Nanobody variants against R-phycoerythrin subunit beta

The target is R-phycoerythrin subunit beta (cpeB): MTVSKSNQILSNDRDLENISNKNIEDIKEFINTANSRLDAIDSITNNSHAIAADAVTAMICENQDSVNTKISLDTTNKMSVCLRDGEIILRIVSYLLISDDESVLSKNCLKDLKNTYLALGVPLKNAIRVFELMRDATISDLKSTVNSMKGEKEFLSDLISNTEFQFERIINLLR

The starting nanobody, numbered sequentially along its chain: QLQLVESGGGLVQPGGSLRLSCEASGSTFSSYTMAWYRQAPGKQRELVAYIFKHGATVYADSVKGRFTISRDNAKNTVYLQMNSLRPEDTAIYYCAAVTWEGHEDFVHWGKGTPVTVSS

Structure prediction before any mutation:
């Protein structure tokens, strides 16, 4: 944990004769890595419309019935709702990646997400698939963002795992 | 009005390769997810692969590792490289452009290009 590394450096500071430029450089690298991780997480929010739109279009590609059926106004309205909800979910995911504050999942609007979709006539199977596709698109966005960065990129594997974990928590609200 | 024209289909022996092309006109190609579908005789049209506007790709299990979808936004063209072809890949291959924000159609279809894999 990044906090543990900071505490380790402070432990070394009890011996003033061992304070060195290396300890200062370790602190600088820690801060640079933390900033890079936060920038990658922020890209989820900044790209949320594109990520959500990609997930919805992927669902269209995968649904043979949608491909062969003339599009109605009702279908357009349902997909607009899915896009809006997707952008909100992506902001919640970025918050969870920063804070791990699971209380956001207990708030009434997210707590009742399943019942809301049932009332709107959204099949839960399709909603779950859209959120799975958003997870995959988010991971692709994170990889693209981090690969364009300079410096150490070792945080990417953990960030991907945490992204998968946070999406699983949200998807479980629909199960 | 988006129009899609496929090319590159034909007859090929098992184990062979083909590269399909699909050129788009009359629209902002770069804003679409592009897809390839195929329809074998007597069967329903099935998804082969799609590529997001940003380049990420998804494949049907039956073609994973053998087919590669790619796009060139400067040329308004999407490609399907088909390697290690098998007789079961025989079908008419359709290019599609997919968007959420279409008026009446989420999907714009090409006319198809036939691919036959036979000894």
């Amino acid at each position: 944990m990044t906090v543990s590394k900071s505490n380790q450096i402070l432990s070394n500071d009890r011996d003033l004769e061992n304070i060195s430029n290396k300890n200062i450089e370790d602190i600088k690298e820690f801060i640079n890595t933390a900033n890079s991780r936060l920038d990658a997480i922020d890209s989820i929010t900044n790209n949320s419309h594109a990520i959500a739109a990609d997930a919805v279009t992927a669902m269209i590609c995968e649904n043979q019935d949608s491909v062969n059926t003339k599009i109605s106004l009702d279908t357009t309205n349902k997909m607009s709702v899915c896009l809006r909800d997707g952008e909100i979910i992506l902001r919640i995911v970025s918050y969870l990646l920063i804070s791990d504050d699971e209380s956001v999942l207990s708030k009434n609007c997210l707590k009742d997400l399943k019942n809301t979709y049932l009332a709107l006539g959204v099949p839960l199977k399709n909603a779950i698939r859209v959120f799975e596709l958003m997870r995959d698109a988010t991971i692709s966005d994170l990889k693209s963002t981090v690969n364009s960065m300079k410096g150490e990129k070792e945080f990417l594997s953990d960030l991907i795992s945490n992204t998968e974990f946070q999406f699983e928590r949200i998807i479980n609200l629909l199960r | 009005q988006l129009q899609l024209v496929e090319s590159g289909g034909g007859l090929v022996q098992p184990g062979g390769s083909l590269r399909l092309s699909c050129e788009a006109s009359g629209s902002t190609f770069s804003s679409y997810t592009m897809a390839w579908y195929r329809q074998a005789p007597g069967k329903q049209r099935e998804l082969v692969a799609y590529i997001f506007k940003h380049g990420a790709t998804v494949y049907a299990d039956s073609v994973k590792g053998r087919f590669t979808i790619s796009r060139d936004n400067a040329k308004n063209t999407v490609y399907l490289q088909m390697n290690s072809l098998r007789p079961e890949d025989t079908a008419i291959y359709y290019c599609a452009a997919v968007t959420w924000e279409g008026h009446e159609d989420f999907v714009h279809w090409g006319k198809g290009t036939p691919v036959t894999v036979s000894s």

Every structure and outcome here reflects a computed view of the interface, not a laboratory measurement.

Round 1 makes the mutation Lys53→Asn in the binder's CDR2, where the lysine only grazes target Asp54. Predicted binding is essentially unchanged. The asparagine finds no lasting partner, suggesting that this side chain contributes little. The starting sequence remains the working design.

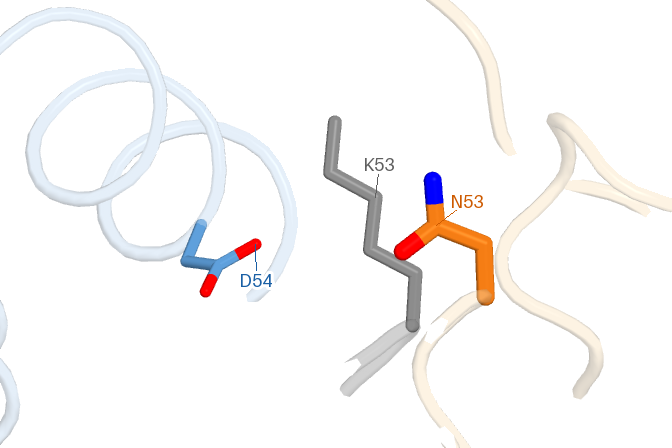
Lys53→Asn beside target Asp54, with the old side chain gray, the new one orange and target residues blue. Only one of the repeated predictions is pictured each time, with dashes for its possible hydrogen bonds; a bond that most other predictions lack is treated as absent in the text.

Round 2 tries Ala56→Val in CDR2, where the alanine brushes target Ser140. Modelled binding improves. Valine lightly touches target Asp136 and Ala137 as well, and binder Phe52 now packs against that same Ala137, so the extra bulk probably fills a gap beside this helix. The mutation is kept.

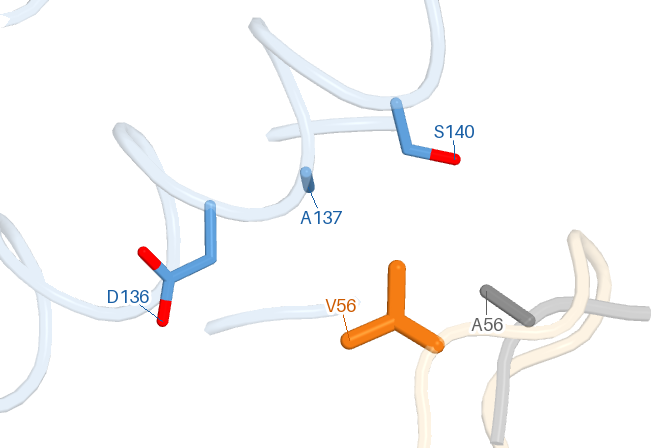
Ala56→Val with target Asp136, Ala137 and Ser140.

Round 3 introduces Val58→Arg in CDR2, replacing a residue in faint contact with target Glu62, Arg129 and Leu133. The predicted interaction suffers. Arginine forms a salt bridge with target Asp136 but lies close to target Arg129 and Arg135, whose repulsion likely outweighs that gain. Valine stays.

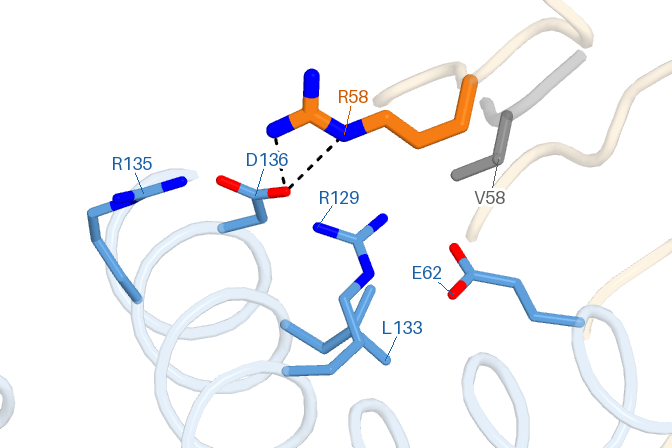
Val58→Arg with target Glu62, Arg129, Arg135 and Asp136.

Round 4 pairs Val58→Tyr, at the same site, with Glu101→Gln in CDR3, where the glutamate skims target His49. The computed verdict is slightly detrimental. Tyrosine makes only glancing contact with target Glu62 and Arg129, glutamine holds nothing steadily, and some packing on target Val67 and Ile71 disappears. Neither mutation can be blamed alone, and both are dropped.

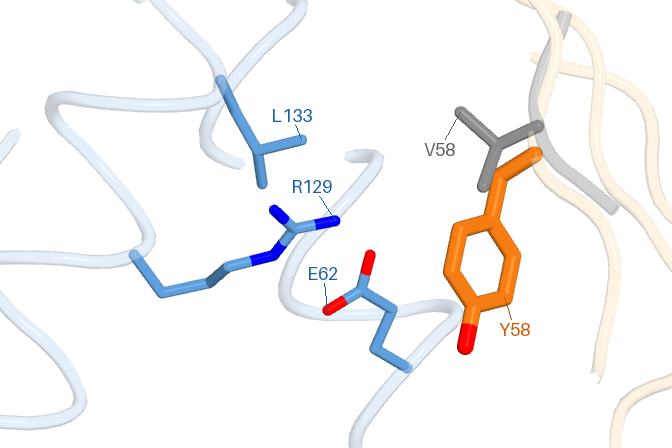
Val58→Tyr with target Glu62, Arg129 and Leu133.

Round 5 combines Val58→Asn with Phe52→Val, removing a CDR2 ring that rests on target Asp54, Ala58 and Ala137. The predicted effect is favorable. Binder Asn58 hydrogen-bonds to target Glu62, Val52 retains the contact with target Asp54, and the backbone of binder Lys53 gains a hydrogen bond to that aspartate, although its salt bridge is lost. A neutral amide may suit the mixed charges near position 58, and the smaller valine may let the loop settle, but their contributions cannot be separated. Both join the working design.

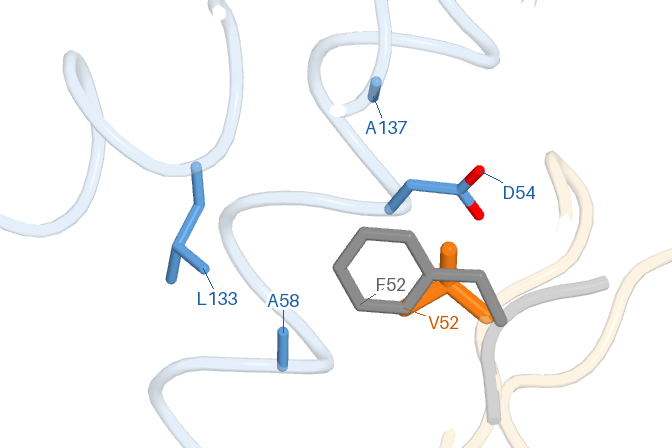
Phe52→Val with target Asp54, Ala58, Leu133 and Ala137.

Round 6 tests Asp105→Tyr in CDR3, where the aspartate just reaches target Lys70. The expected outcome for target engagement is no real change. Tyrosine lies against target Val56, Ile60, Ile71, Thr76 and Met79, with a backbone hydrogen bond to Ile71. However, binder Trp100 loses target Val56 and Thr76, so the two rings may compete for one surface. The mutation is set aside.

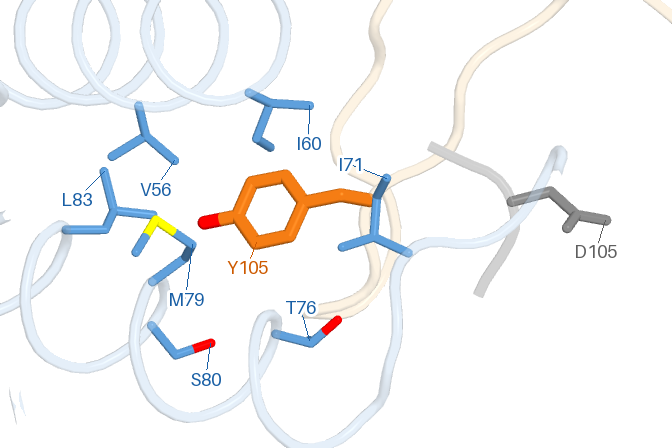
Asp105→Tyr with target Val56, Ile60, Ile71, Thr76 and Met79, the old binder overlaid on the new pose.

Round 7 makes Ala35→Trp in CDR1 and Tyr50→Asn in CDR2. The alanine grazes target Cys61, while the tyrosine covers target Ala58, Cys61 and Glu62 and hydrogen-bonds to the glutamate. Predicted binding is greatly weakened relative to the working design. The binder cannot be placed reliably, so there are no new contacts to interpret. Crowding by tryptophan and loss of the tyrosine ring are both plausible causes. Neither mutation is kept.

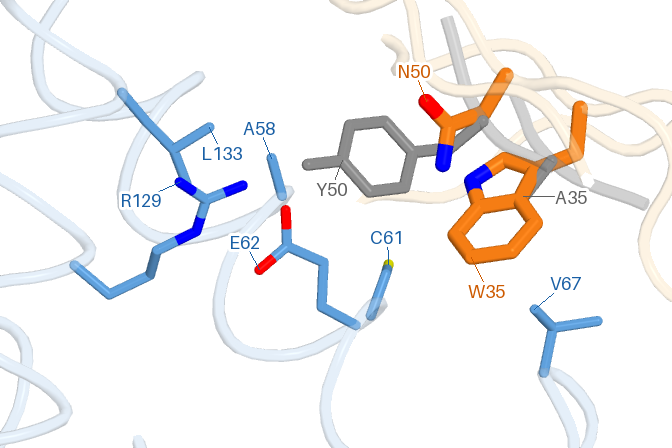
Tyr50→Asn and Ala35→Trp with target Ala58, Cys61, Glu62 and Val67.

Round 8 tries Trp100→Tyr in CDR3, where tryptophan spans target Val56, Ile60, Thr76, Met79, Ser80 and Leu83. Modelled binding holds. Tyrosine gives up Ile60 and Thr76 but hydrogen-bonds to target Ser80 and the backbone of target Met79, which may compensate for the smaller ring. Tryptophan stays.

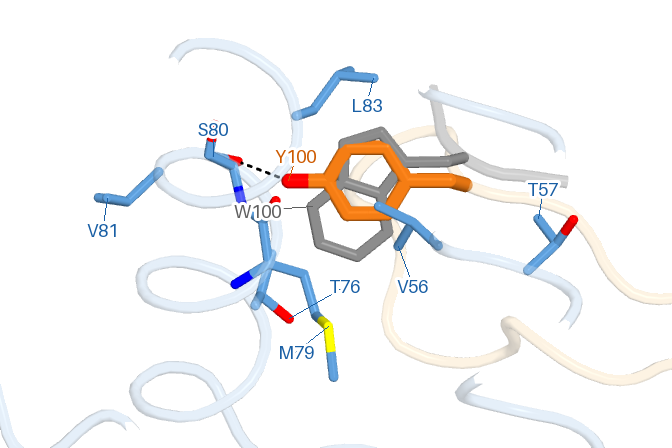
Trp100→Tyr with target Val56, Met79, Ser80 and Leu83.

Round 9 joins Tyr50→Trp, at the ring covering target Ala58, Cys61 and Glu62, with Lys53→Thr, where the backbone bonds to target Asp54. The predicted interaction is largely unaffected. Tryptophan preserves the tyrosine's contacts and reaches target Leu133, while threonine keeps the backbone bond and adds another hydrogen bond to Asp54. Both seem to fill the existing roles, and neither is adopted.

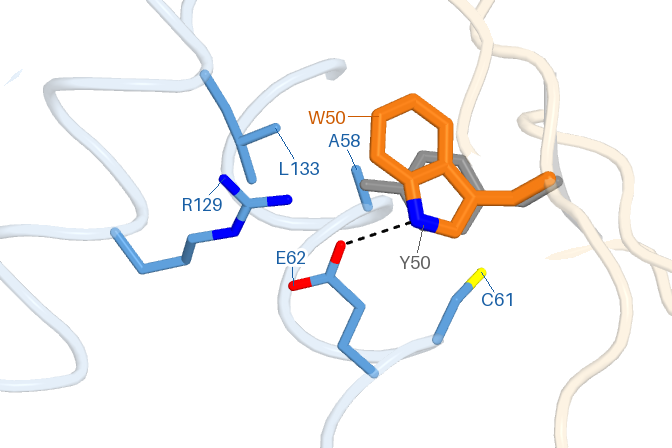
Tyr50→Trp with target Ala58, Cys61, Glu62 and Leu133.

Round 10 combines Asn58→Arg with Val98→His in CDR3. The asparagine bonds to target Glu62, and the valine nestles against target Thr57, Ile60 and Cys61. The computed verdict is strongly detrimental. Arginine again pairs with target Asp136 while approaching the like charge of Arg129, and histidine touches target Cys61 and Gln64, abandoning Thr57 and Ile60. Repulsion and poorer packing may both contribute, though the histidine is never tested alone. The working design stands.

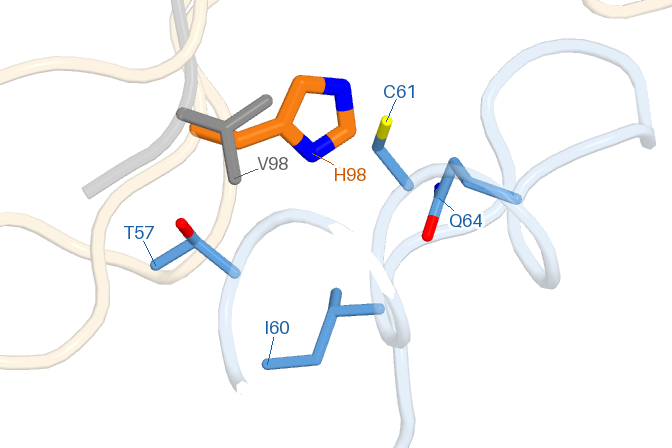
Val98→His with target Thr57, Ile60, Cys61 and Gln64.

Round 11 makes Asp105→Leu, replacing the aspartate that skims target Lys70. The predicted effect is slightly favorable. Leucine tucks against target Ile60, Ile71 and Met79, while binder Trp100 loses target Thr76 but keeps target Val56. Leucine probably suits this hydrophobic patch better than a charge does, while disturbing its neighbor less than tyrosine. It is carried forward.

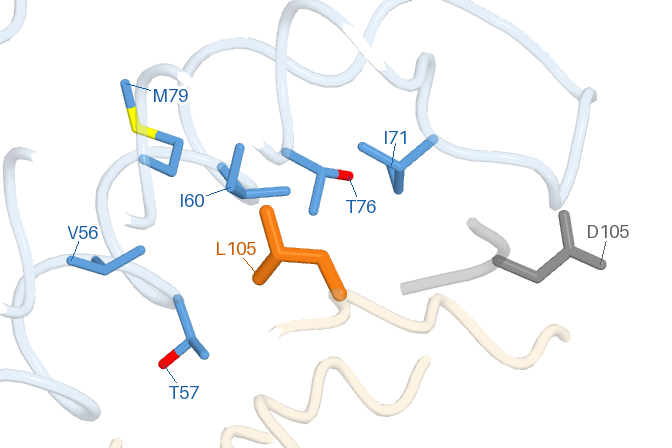
Asp105→Leu with target Ile60, Ile71 and Met79, the old binder overlaid on the new pose.

Round 12 tests Tyr50→Val, replacing the ring over target Ala58, Cys61 and Glu62. The expected outcome is a large loss of engagement. Valine reaches only Cys61 and cannot supply the hydrogen bond to Glu62. Together with the tryptophan and asparagine variants, this suggests that the site needs a large aromatic hydrogen-bond donor. Tyrosine stays.

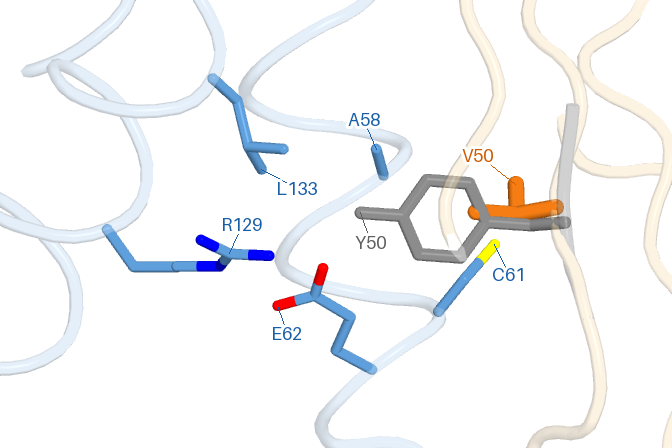
Tyr50→Val with target Ala58, Cys61 and Glu62.

Round 13 introduces His54→Arg in CDR2. The histidine sits against target Ala50, Ile51 and Asp141, bonding to target Asp54 through its side chain and to Asp54 and Ser140 through its backbone. Predicted binding is about level with the working design. Arginine keeps the backbone bond to Asp54, touches target Asn47 and Ala50, and forms a salt bridge with Asp141, apparently an even trade. It is not adopted.

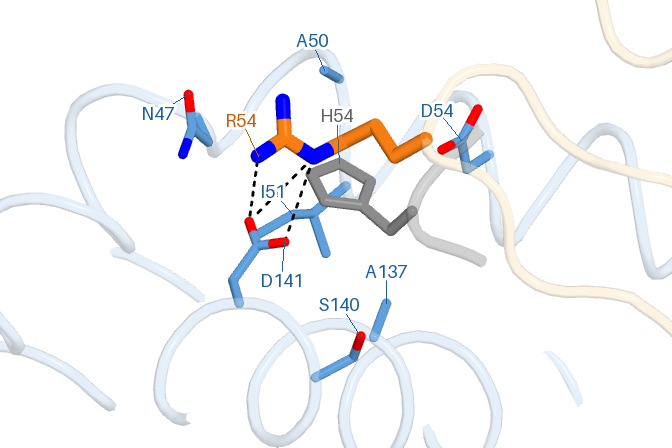
His54→Arg with target Asn47, Ala50, Asp54 and Asp141.

Round 14 replaces the same histidine and its contacts through His54→Thr. Modelled binding holds. Threonine loses the packing but retains both hydrogen bonds to target Asp54. The backbone bond, shared by all three residues tried here, may matter more than side-chain identity. Histidine stays.

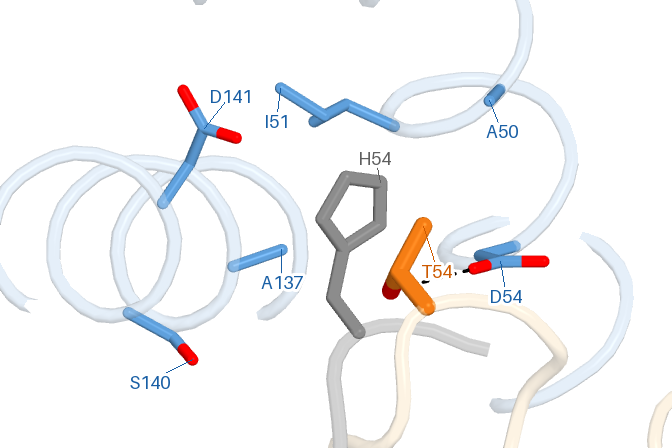
His54→Thr with target Ala50, Ile51, Asp54 and Asp141.

The best design overall comes from round 11 and carries Phe52→Val, Ala56→Val, Val58→Asn and Asp105→Leu. Its interface is modelled with confidence, and it is predicted to bind far better than the start.

Its sequence is: QLQLVESGGGLVQPGGSLRLSCEASGSTFSSYTMAWYRQAPGKQRELVAYIVKHGVTNYADSVKGRFTISRDNAKNTVYLQMNSLRPEDTAIYYCAAVTWEGHELFVHWGKGTPVTVSS

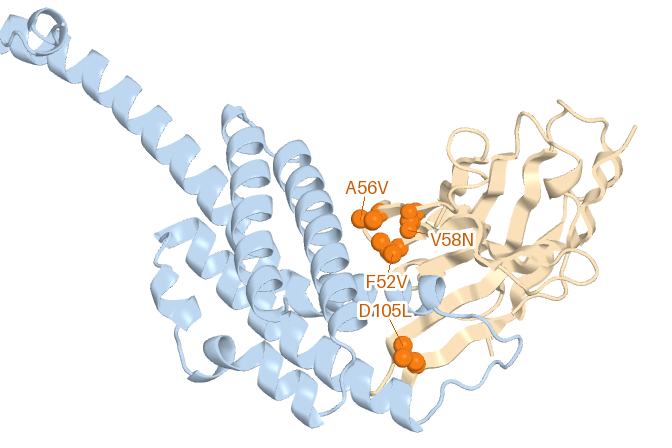
The final complex, with the target pale blue, the binder pale orange and side chains that differ from the start as orange spheres.

Against this target, the predictions favor an aromatic hydrogen-bond donor, tyrosine or tryptophan, at binder position 50, covering target Ala58, Cys61 and Glu62. They also favor a hydrophobic CDR3 face: Val98 on target Thr57 and Ile60, an aromatic at 100 on target Val56, Met79 and Leu83, and, by a small margin, Leu105 on target Ile60, Ile71 and Met79.

In CDR2 they prefer valine to alanine at 56, and favor Val52 together with a neutral Asn58 that bonds to target Glu62. Binder positions 53 and 54 tolerate several polar side chains while their backbones hold target Asp54. The predictions argue against a small residue at 50 and a positive charge at 58 near target Arg129. Less certainly, since each comes with a second mutation, they also disfavor tryptophan at 35 and histidine at 98.